# Fitting a Nanobody to a Charged Helical Surface

A protein surface crowded with charges poses an awkward problem for a binder. Water already solvates those charges well, so covering one costs energy unless the binder supplies a suitable partner, and a side chain that complements one residue may repel its neighbor. The site considered here was of this kind: a set of helices on an HTH gntR-type domain-containing protein from Thermotoga, where lysines, an arginine and glutamates were interspersed with nonpolar residues.

Target sequence, possibly a single domain of the protein: MSKVHETVEKIEKLIEEMNLKKGDRLPSERELCERTGASRIIVREALSFLKASGIIKSRRGSGNYIVRLPREKNSRSENFELFLEYDIDELVNAREFLDKAIAEFCLHNFTLQMIEDMERFLSMMKENYKRKNFQSLTEADIMFHKVYIKAARNPIISSLAGNLLEYMKSRIWYVLKKDYLADSEYQKRSIKFHEDILNAIVSNNKTHLLKAIENHYKNILDHLSL

Starting nanobody (VHH) sequence: QVQLQESGGGLVQPGGSLRLSCAASGFTFKINAMGWFRQAPGKEREFVAASDRFGDDTNYADSVKGRFTISTDNAKNTVYLQMNSLNSGDTAVYYCAASLDLDPDFPNEGDYDYWGQGTQVTVSS

All structures and outcomes below were computed, so they describe how good an interface looked in a model and were never confirmed by experiment. Residues were numbered sequentially along each chain, without an antibody numbering scheme.

In the starting model, all three of the nanobody's binding loops reached the target. CDR1 lay against the target's Glu119, Lys126, Glu195, Leu198, Asn199 and Val202. CDR2 met Lys126, Glu127, Lys130 and Arg131, while CDR3 contacted Lys126, Tyr129, Lys130, Lys188 and Ile191. Each candidate carried one substitution and was compared with the baseline, meaning the best design up to that point.

## 1. N32D

The substitution N32D, in CDR1, gave a predicted gain. The binder's Asn32 had rested against the target's Lys126 and formed hydrogen bonds with both Lys126 and Glu195. Asp32, nearly identical in shape but negatively charged, kept the packing and formed salt bridges with Lys126 and Lys192. Elsewhere, the backbone of the binder's Leu100 acquired a hydrogen bond to Lys192.

There was a cost, since the new carboxylate lay close to the like charge of Glu195. Attraction to the two lysines apparently outweighed that repulsion. This candidate became the baseline.

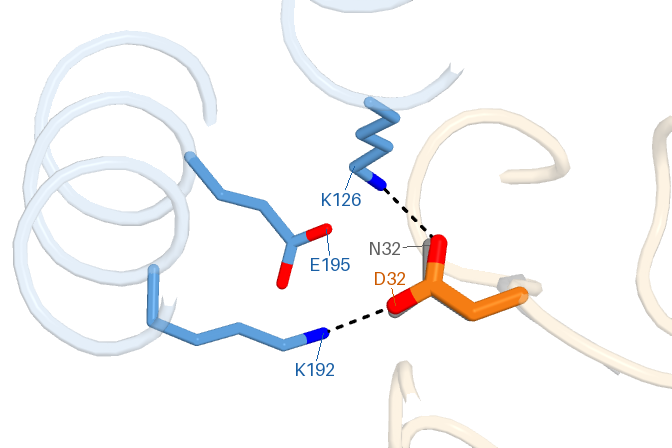
N32D beside the target's Lys126, Lys192 and Glu195, with the old side chain in gray, the new one in orange and target residues in blue. Each close-up shows one of several predicted models, with close polar atoms joined by dashes; the text follows the consensus of the predictions, so the two can differ.

## 2. F27D

With F27D, also in CDR1, the nanobody was far less likely to bind, by the model. Phe27 had lain against the target's Val202, a pairing of two nonpolar side chains. The aspartate variant could not be placed on the target with confidence, so it had no reliable contacts to compare. A small, strongly hydrated carboxylate was probably a poor replacement for a ring that covered a valine. Phe27 was retained.

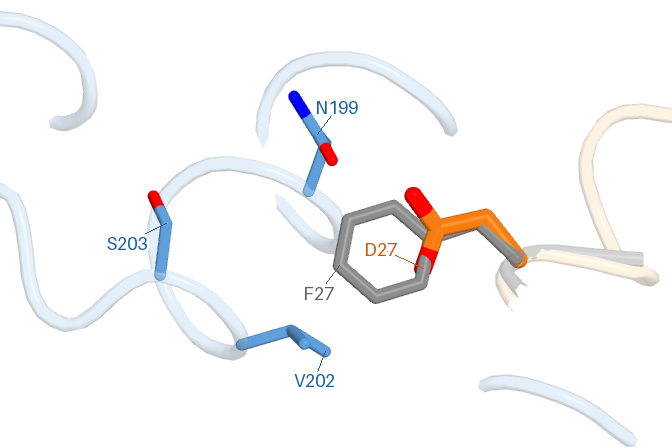
F27D shown with the target's Asn199, Val202 and Ser203.

## 3. D101L

Replacing a CDR3 aspartate with leucine, D101L, produced a large predicted loss. The binder's Asp101 had formed a salt bridge with the target's Lys188, and with leucine there the model found no convincing arrangement of the complex. Leucine has a similar branching pattern but can neither balance a charge nor accept a side-chain hydrogen bond. The result suggested that this ion pair helped to anchor the loop, and the baseline kept Asp101.

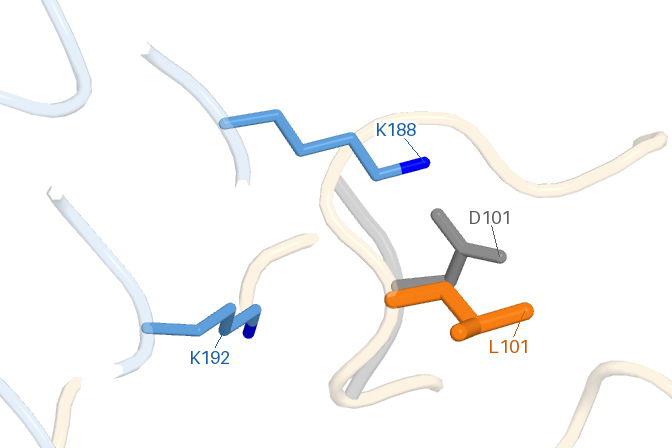
D101L overlaid on the baseline pose, near the target's Lys188 and Lys192.

## 4. L102K

The predicted effect of L102K, at the next position in CDR3, was strongly negative. Leu102 had nestled among the target's Lys126, Tyr129, Lys188, Ile191 and Lys192, while its backbone formed a hydrogen bond with Lys130. No dependable binding geometry emerged for the variant.

Lysine has a long hydrocarbon stem beneath its charged tip, so the three target lysines could join the tyrosine and isoleucine in forming a nonpolar seat. The substitution presumably spoiled the fit to that seat, and it also brought a positive charge into already positive surroundings. It was not carried forward.

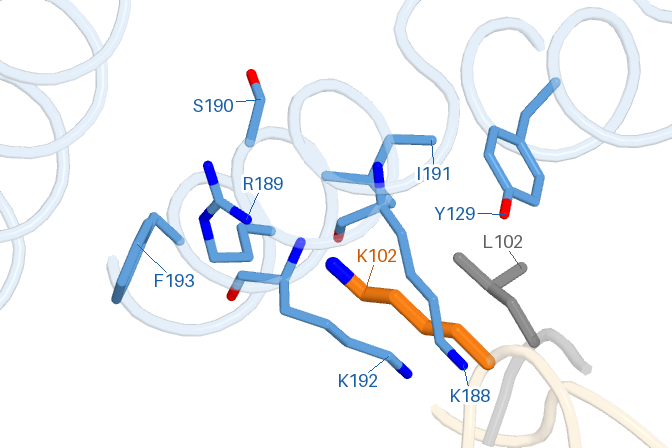
L102K superimposed on the baseline pose, with target residues including Tyr129, Lys188, Ile191 and Lys192.

## 5. K30R

K30R exchanged one basic residue for another in CDR1 and led to a predicted loss. In the baseline, the binder's Lys30 lay against the target's Glu195, and Arg30 did the same. The contacts therefore did not explain the difference. Arginine's broad, flat guanidinium group may have been harder to accommodate than the compact tip of lysine, even though the charge was conserved. Lys30 stayed.

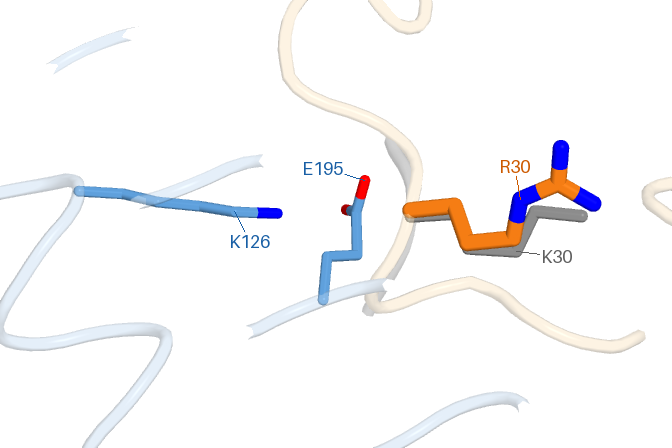
K30R alongside the target's Lys126 and Glu195.

## 6. F54R

In CDR2, F54R made binding much less likely, according to the model. The ring of Phe54 had rested on the target's Lys126 and Glu127, and the arginine variant yielded no trustworthy complex. Arginine might in principle have paired with the glutamate, but it would also have approached Lys126, with Lys130 and Arg131 nearby. A neutral ring lying across the stems of charged side chains seemed the better match, and the baseline was unchanged.

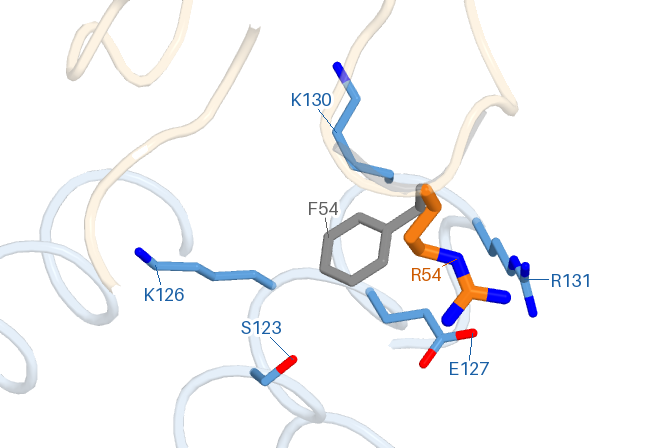
F54R laid onto the baseline pose, with the target's Ser123, Lys126, Glu127, Lys130 and Arg131.

## 7. D56T

The CDR2 substitution D56T had a positive predicted effect. Asp56 had both touched the target's Arg131 and formed a salt bridge with it. Thr56 gave up the salt bridge but packed against Lys130 as well as Arg131.

An exposed ion pair often contributes little, because water competes for both partners. Threonine, with a methyl group beside its hydroxyl, may have gained more by lying against the two long side chains than aspartate had gained from its charge. The new baseline was N32D+D56T.

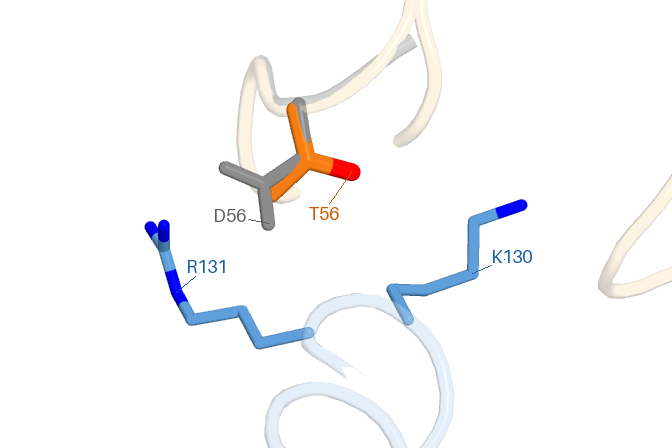
D56T next to the target's Lys130 and Arg131.

## 8. K30L

A large predicted loss followed from K30L in CDR1. The binder's Lys30 had been in contact with the target's Glu195, whereas the leucine variant had no well-defined position on the target. Leucine removed a positive charge from the vicinity of that glutamate and put a branched side chain in place of a slender one. Because arginine had also fallen short, though by less, both charge and shape may have mattered. The substitution was discarded.

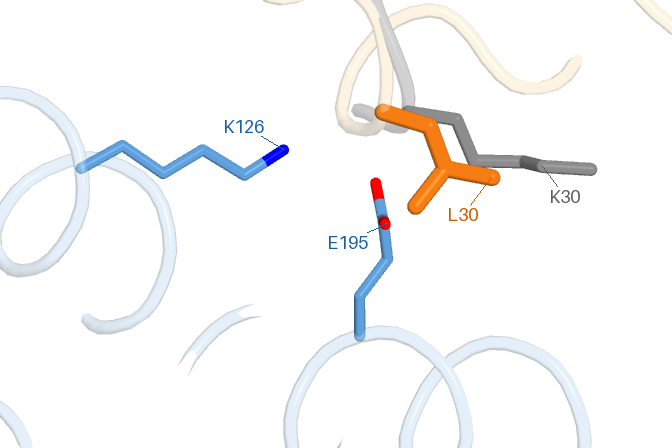
K30L overlaid on the baseline pose, beside the target's Lys126 and Glu195.

## 9. F29H

The candidate carrying F29H, in CDR1, was far less likely to bind in the model's estimate. Phe29 had packed against the target's Glu119, Glu195, Leu198 and Asn199, with a backbone hydrogen bond to Lys126. His29 only grazed Asn199.

The disturbance spread along the loop. The binder's Phe27 lost its contact with Val202, Lys30 left Glu195, and Asp32 lost its salt bridge to Lys192, with only new packing between the binder's Leu102 and the target's Lys130 in return. Histidine is aromatic but smaller and more polar than phenylalanine, and it apparently could not hold CDR1 in place. Phe29 was kept.

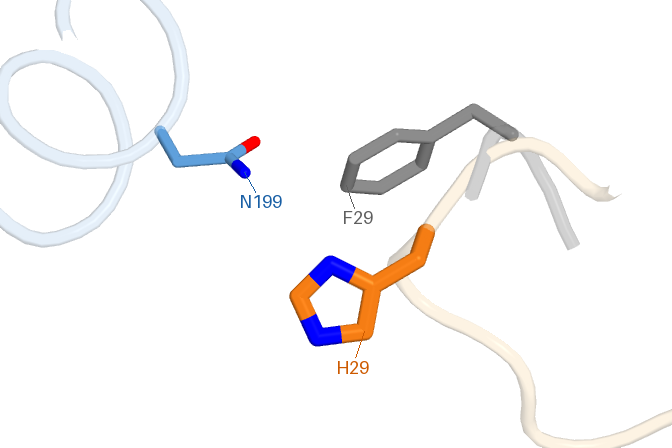
F29H near the target's Asn199, with the earlier binder laid onto the new pose.

## 10. D52W

For D52W, in CDR2, the predicted effect was sharply negative. Asp52 lay against the target's Lys130. The two had also formed a salt bridge in the starting design, although only packing remained in this baseline. With tryptophan, the model could not settle on a complex. The large indole may have crowded the loop or the lysine, and it removed a negative charge from a basic neighborhood. Asp52 remained.

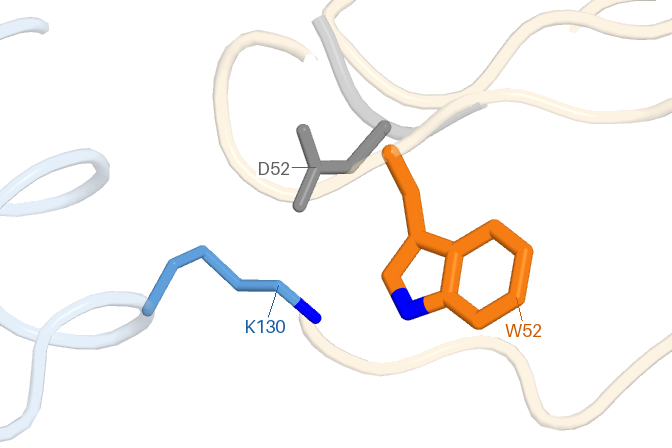
D52W superimposed on the baseline pose, with the target's Lys130.

## 11. D52Y

Tyrosine at the same position, D52Y, likewise brought a large predicted loss. The contact between the binder's Asp52 and the target's Lys130 gave way to an uncertain placement of the whole nanobody. Tyrosine offered a hydroxyl capable of hydrogen bonding, but at the far end of a bulky, uncharged ring, which was probably no substitute for a short carboxylate. The baseline stood.

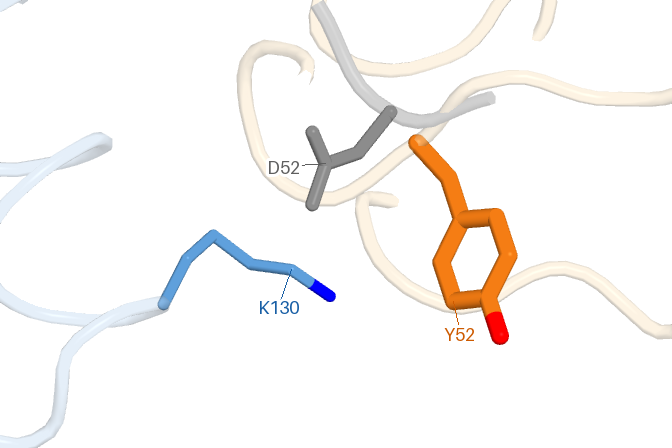
D52Y laid onto the baseline pose, beside the target's Lys130.

## 12. D52I

D52I also left the nanobody much less likely to bind, by the model. Isoleucine might have preserved the packing of Asp52 against the target's Lys130, yet no credible complex was obtained. Since it is considerably smaller than either aromatic residue, bulk alone seemed an incomplete explanation. All three replacements lacked the negative charge and were larger than aspartate, so these two factors could not be fully separated. Aspartate was again retained.

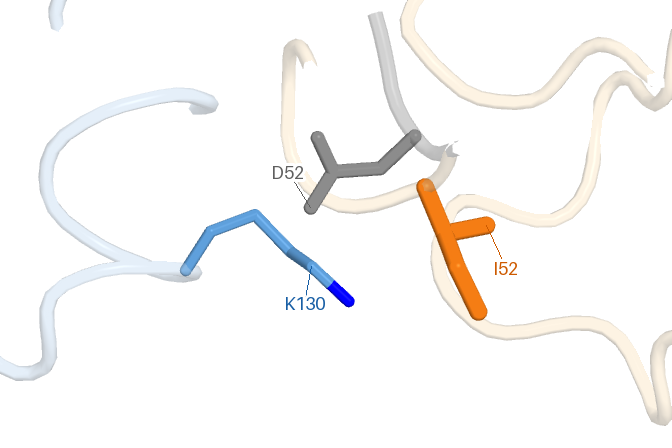
D52I overlaid on the baseline pose, near the target's Lys130.

## 13. L100T

In CDR3, L100T yielded a predicted gain. The binder's Leu100 had engaged the target through a backbone hydrogen bond to Lys192, and Thr100 made the same bond, so the contacts offered no explanation. A smaller, more polar side chain may have suited the charged surroundings, or threonine's branching close to the backbone may have steadied the loop. The baseline became N32D+D56T+L100T.

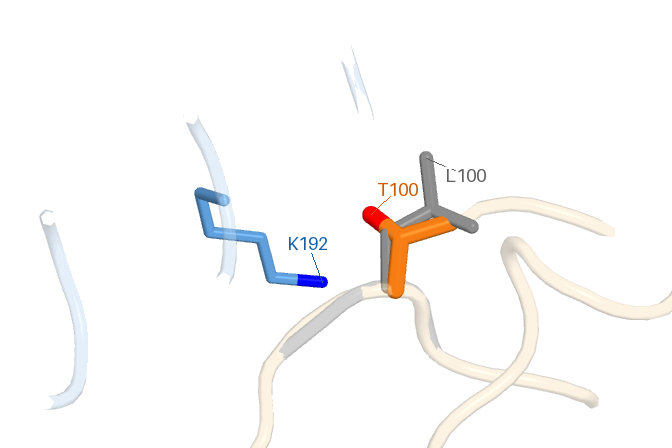
L100T shown with the target's Lys192.

## 14. K30L

Tested on the baseline that now contained Thr100, K30L again caused a large predicted loss. The binder's Lys30 had still rested on the target's Glu195, and the leucine variant once more lacked a reliable docking geometry. The change in CDR3 had evidently not relaxed the preference in CDR1, and Lys30 was kept.

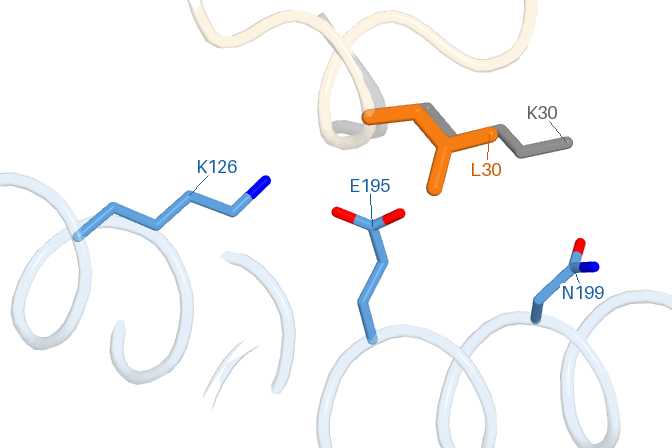
K30L superimposed on the baseline pose, with the target's Lys126, Glu195 and Asn199.

## 15. L102T

The CDR3 substitution L102T had a strongly negative predicted effect. Leu102 had occupied the seat formed by the target's Lys126, Tyr129, Lys188, Ile191 and Lys192, with its backbone bonded to Lys130. The threonine variant could not be positioned with any certainty.

Unlike the lysine tried earlier, threonine added no charge, so repulsion could not account for both results. The simplest shared explanation was the loss of leucine's nonpolar bulk and shape, which a short, polar side chain could not supply. Leu102 stayed in the baseline.

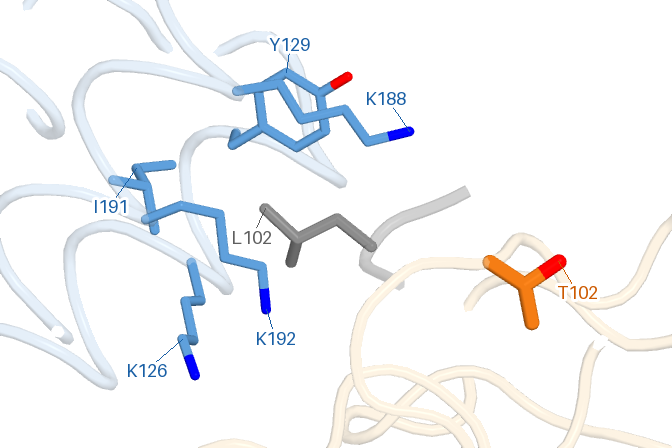
L102T laid onto the baseline pose, among the target's Lys126, Tyr129, Lys188, Ile191 and Lys192.

## 16. K30W

With K30W in CDR1, the model rated binding as far less likely. Where Lys30 had lain against the target's Glu195, tryptophan introduced a rigid, neutral double ring, and no convincing complex resulted. Both uncharged replacements at this position had now fared much worse than lysine, while arginine had suffered less. The pattern pointed to a preference for a slim, positive side chain near the glutamate, and the candidate was set aside.

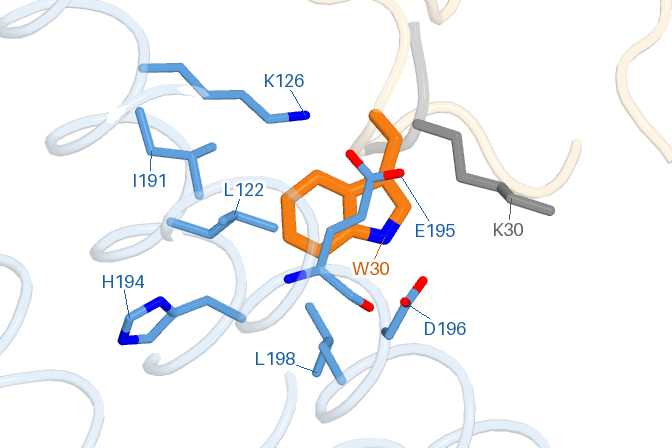
K30W overlaid on the baseline pose, with target residues including Leu122, Lys126, Ile191, Glu195 and Leu198.

## 17. D52I

Repeating D52I in the presence of Thr100 gave a large predicted loss, as before. Asp52 had continued to lie against the target's Lys130, and the isoleucine variant again had no dependable position. The agreement between two backgrounds supported the inference that this part of CDR2 preferred a small, acidic residue. The baseline did not change.

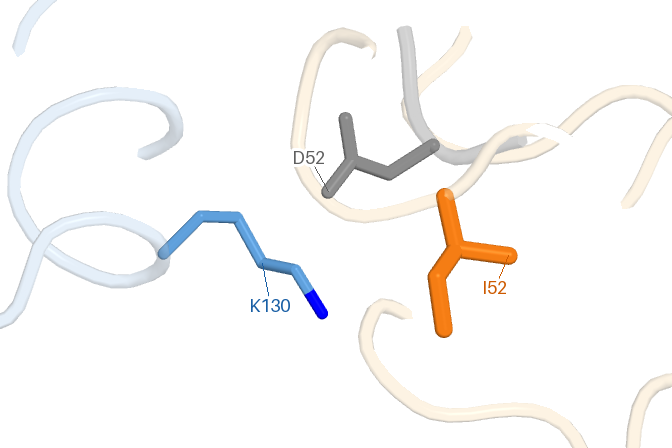
D52I superimposed on the baseline pose, next to the target's Lys130.

## The resulting design

The best design was N32D+D56T+L100T. By the model, it was far more likely to bind than the starting nanobody, although confidence in its predicted interface was only moderate.

Final sequence: QVQLQESGGGLVQPGGSLRLSCAASGFTFKIDAMGWFRQAPGKEREFVAASDRFGTDTNYADSVKGRFTISTDNAKNTVYLQMNSLNSGDTAVYYCAASTDLDPDFPNEGDYDYWGQGTQVTVSS

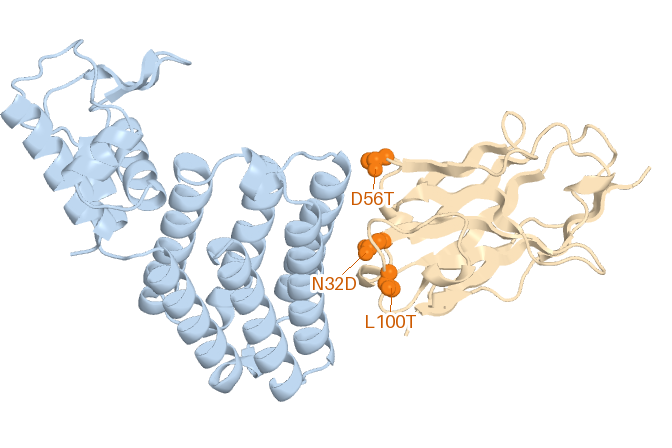
The whole final complex, with the target in pale blue, the binder in pale orange and the side chains that differ from the start as orange spheres.

## What this target asked of a binder

The predictions favored a set of nonpolar anchors. The binder's Leu102 sat among the target's Tyr129, Ile191 and lysine stems, Phe29 lay against Leu198 and its polar neighbors, Phe27 covered Val202, and Phe54 rested on Lys126 and Glu127. Every polar or charged replacement tried at these positions brought a large predicted loss.

Around those anchors, the predictions favored short acidic side chains facing the target's lysines: Asp32 at Lys126 and Lys192, Asp101 at Lys188, and Asp52 beside Lys130. The binder's Asp103 also paired with Lys130 and formed a hydrogen bond with Tyr129, but it was never varied. Near the target's Glu195, lysine was the preferred residue at binder position 30. Threonine was favored over aspartate at position 56, where it packed on Lys130 and Arg131, and over leucine at position 100, where the contact ran through the backbone.

The changes to avoid, on these predictions, were making the anchors polar, adding positive charge among the target's lysines, and putting hydrophobic residues in place of the binder's Lys30, Asp52 or Asp101.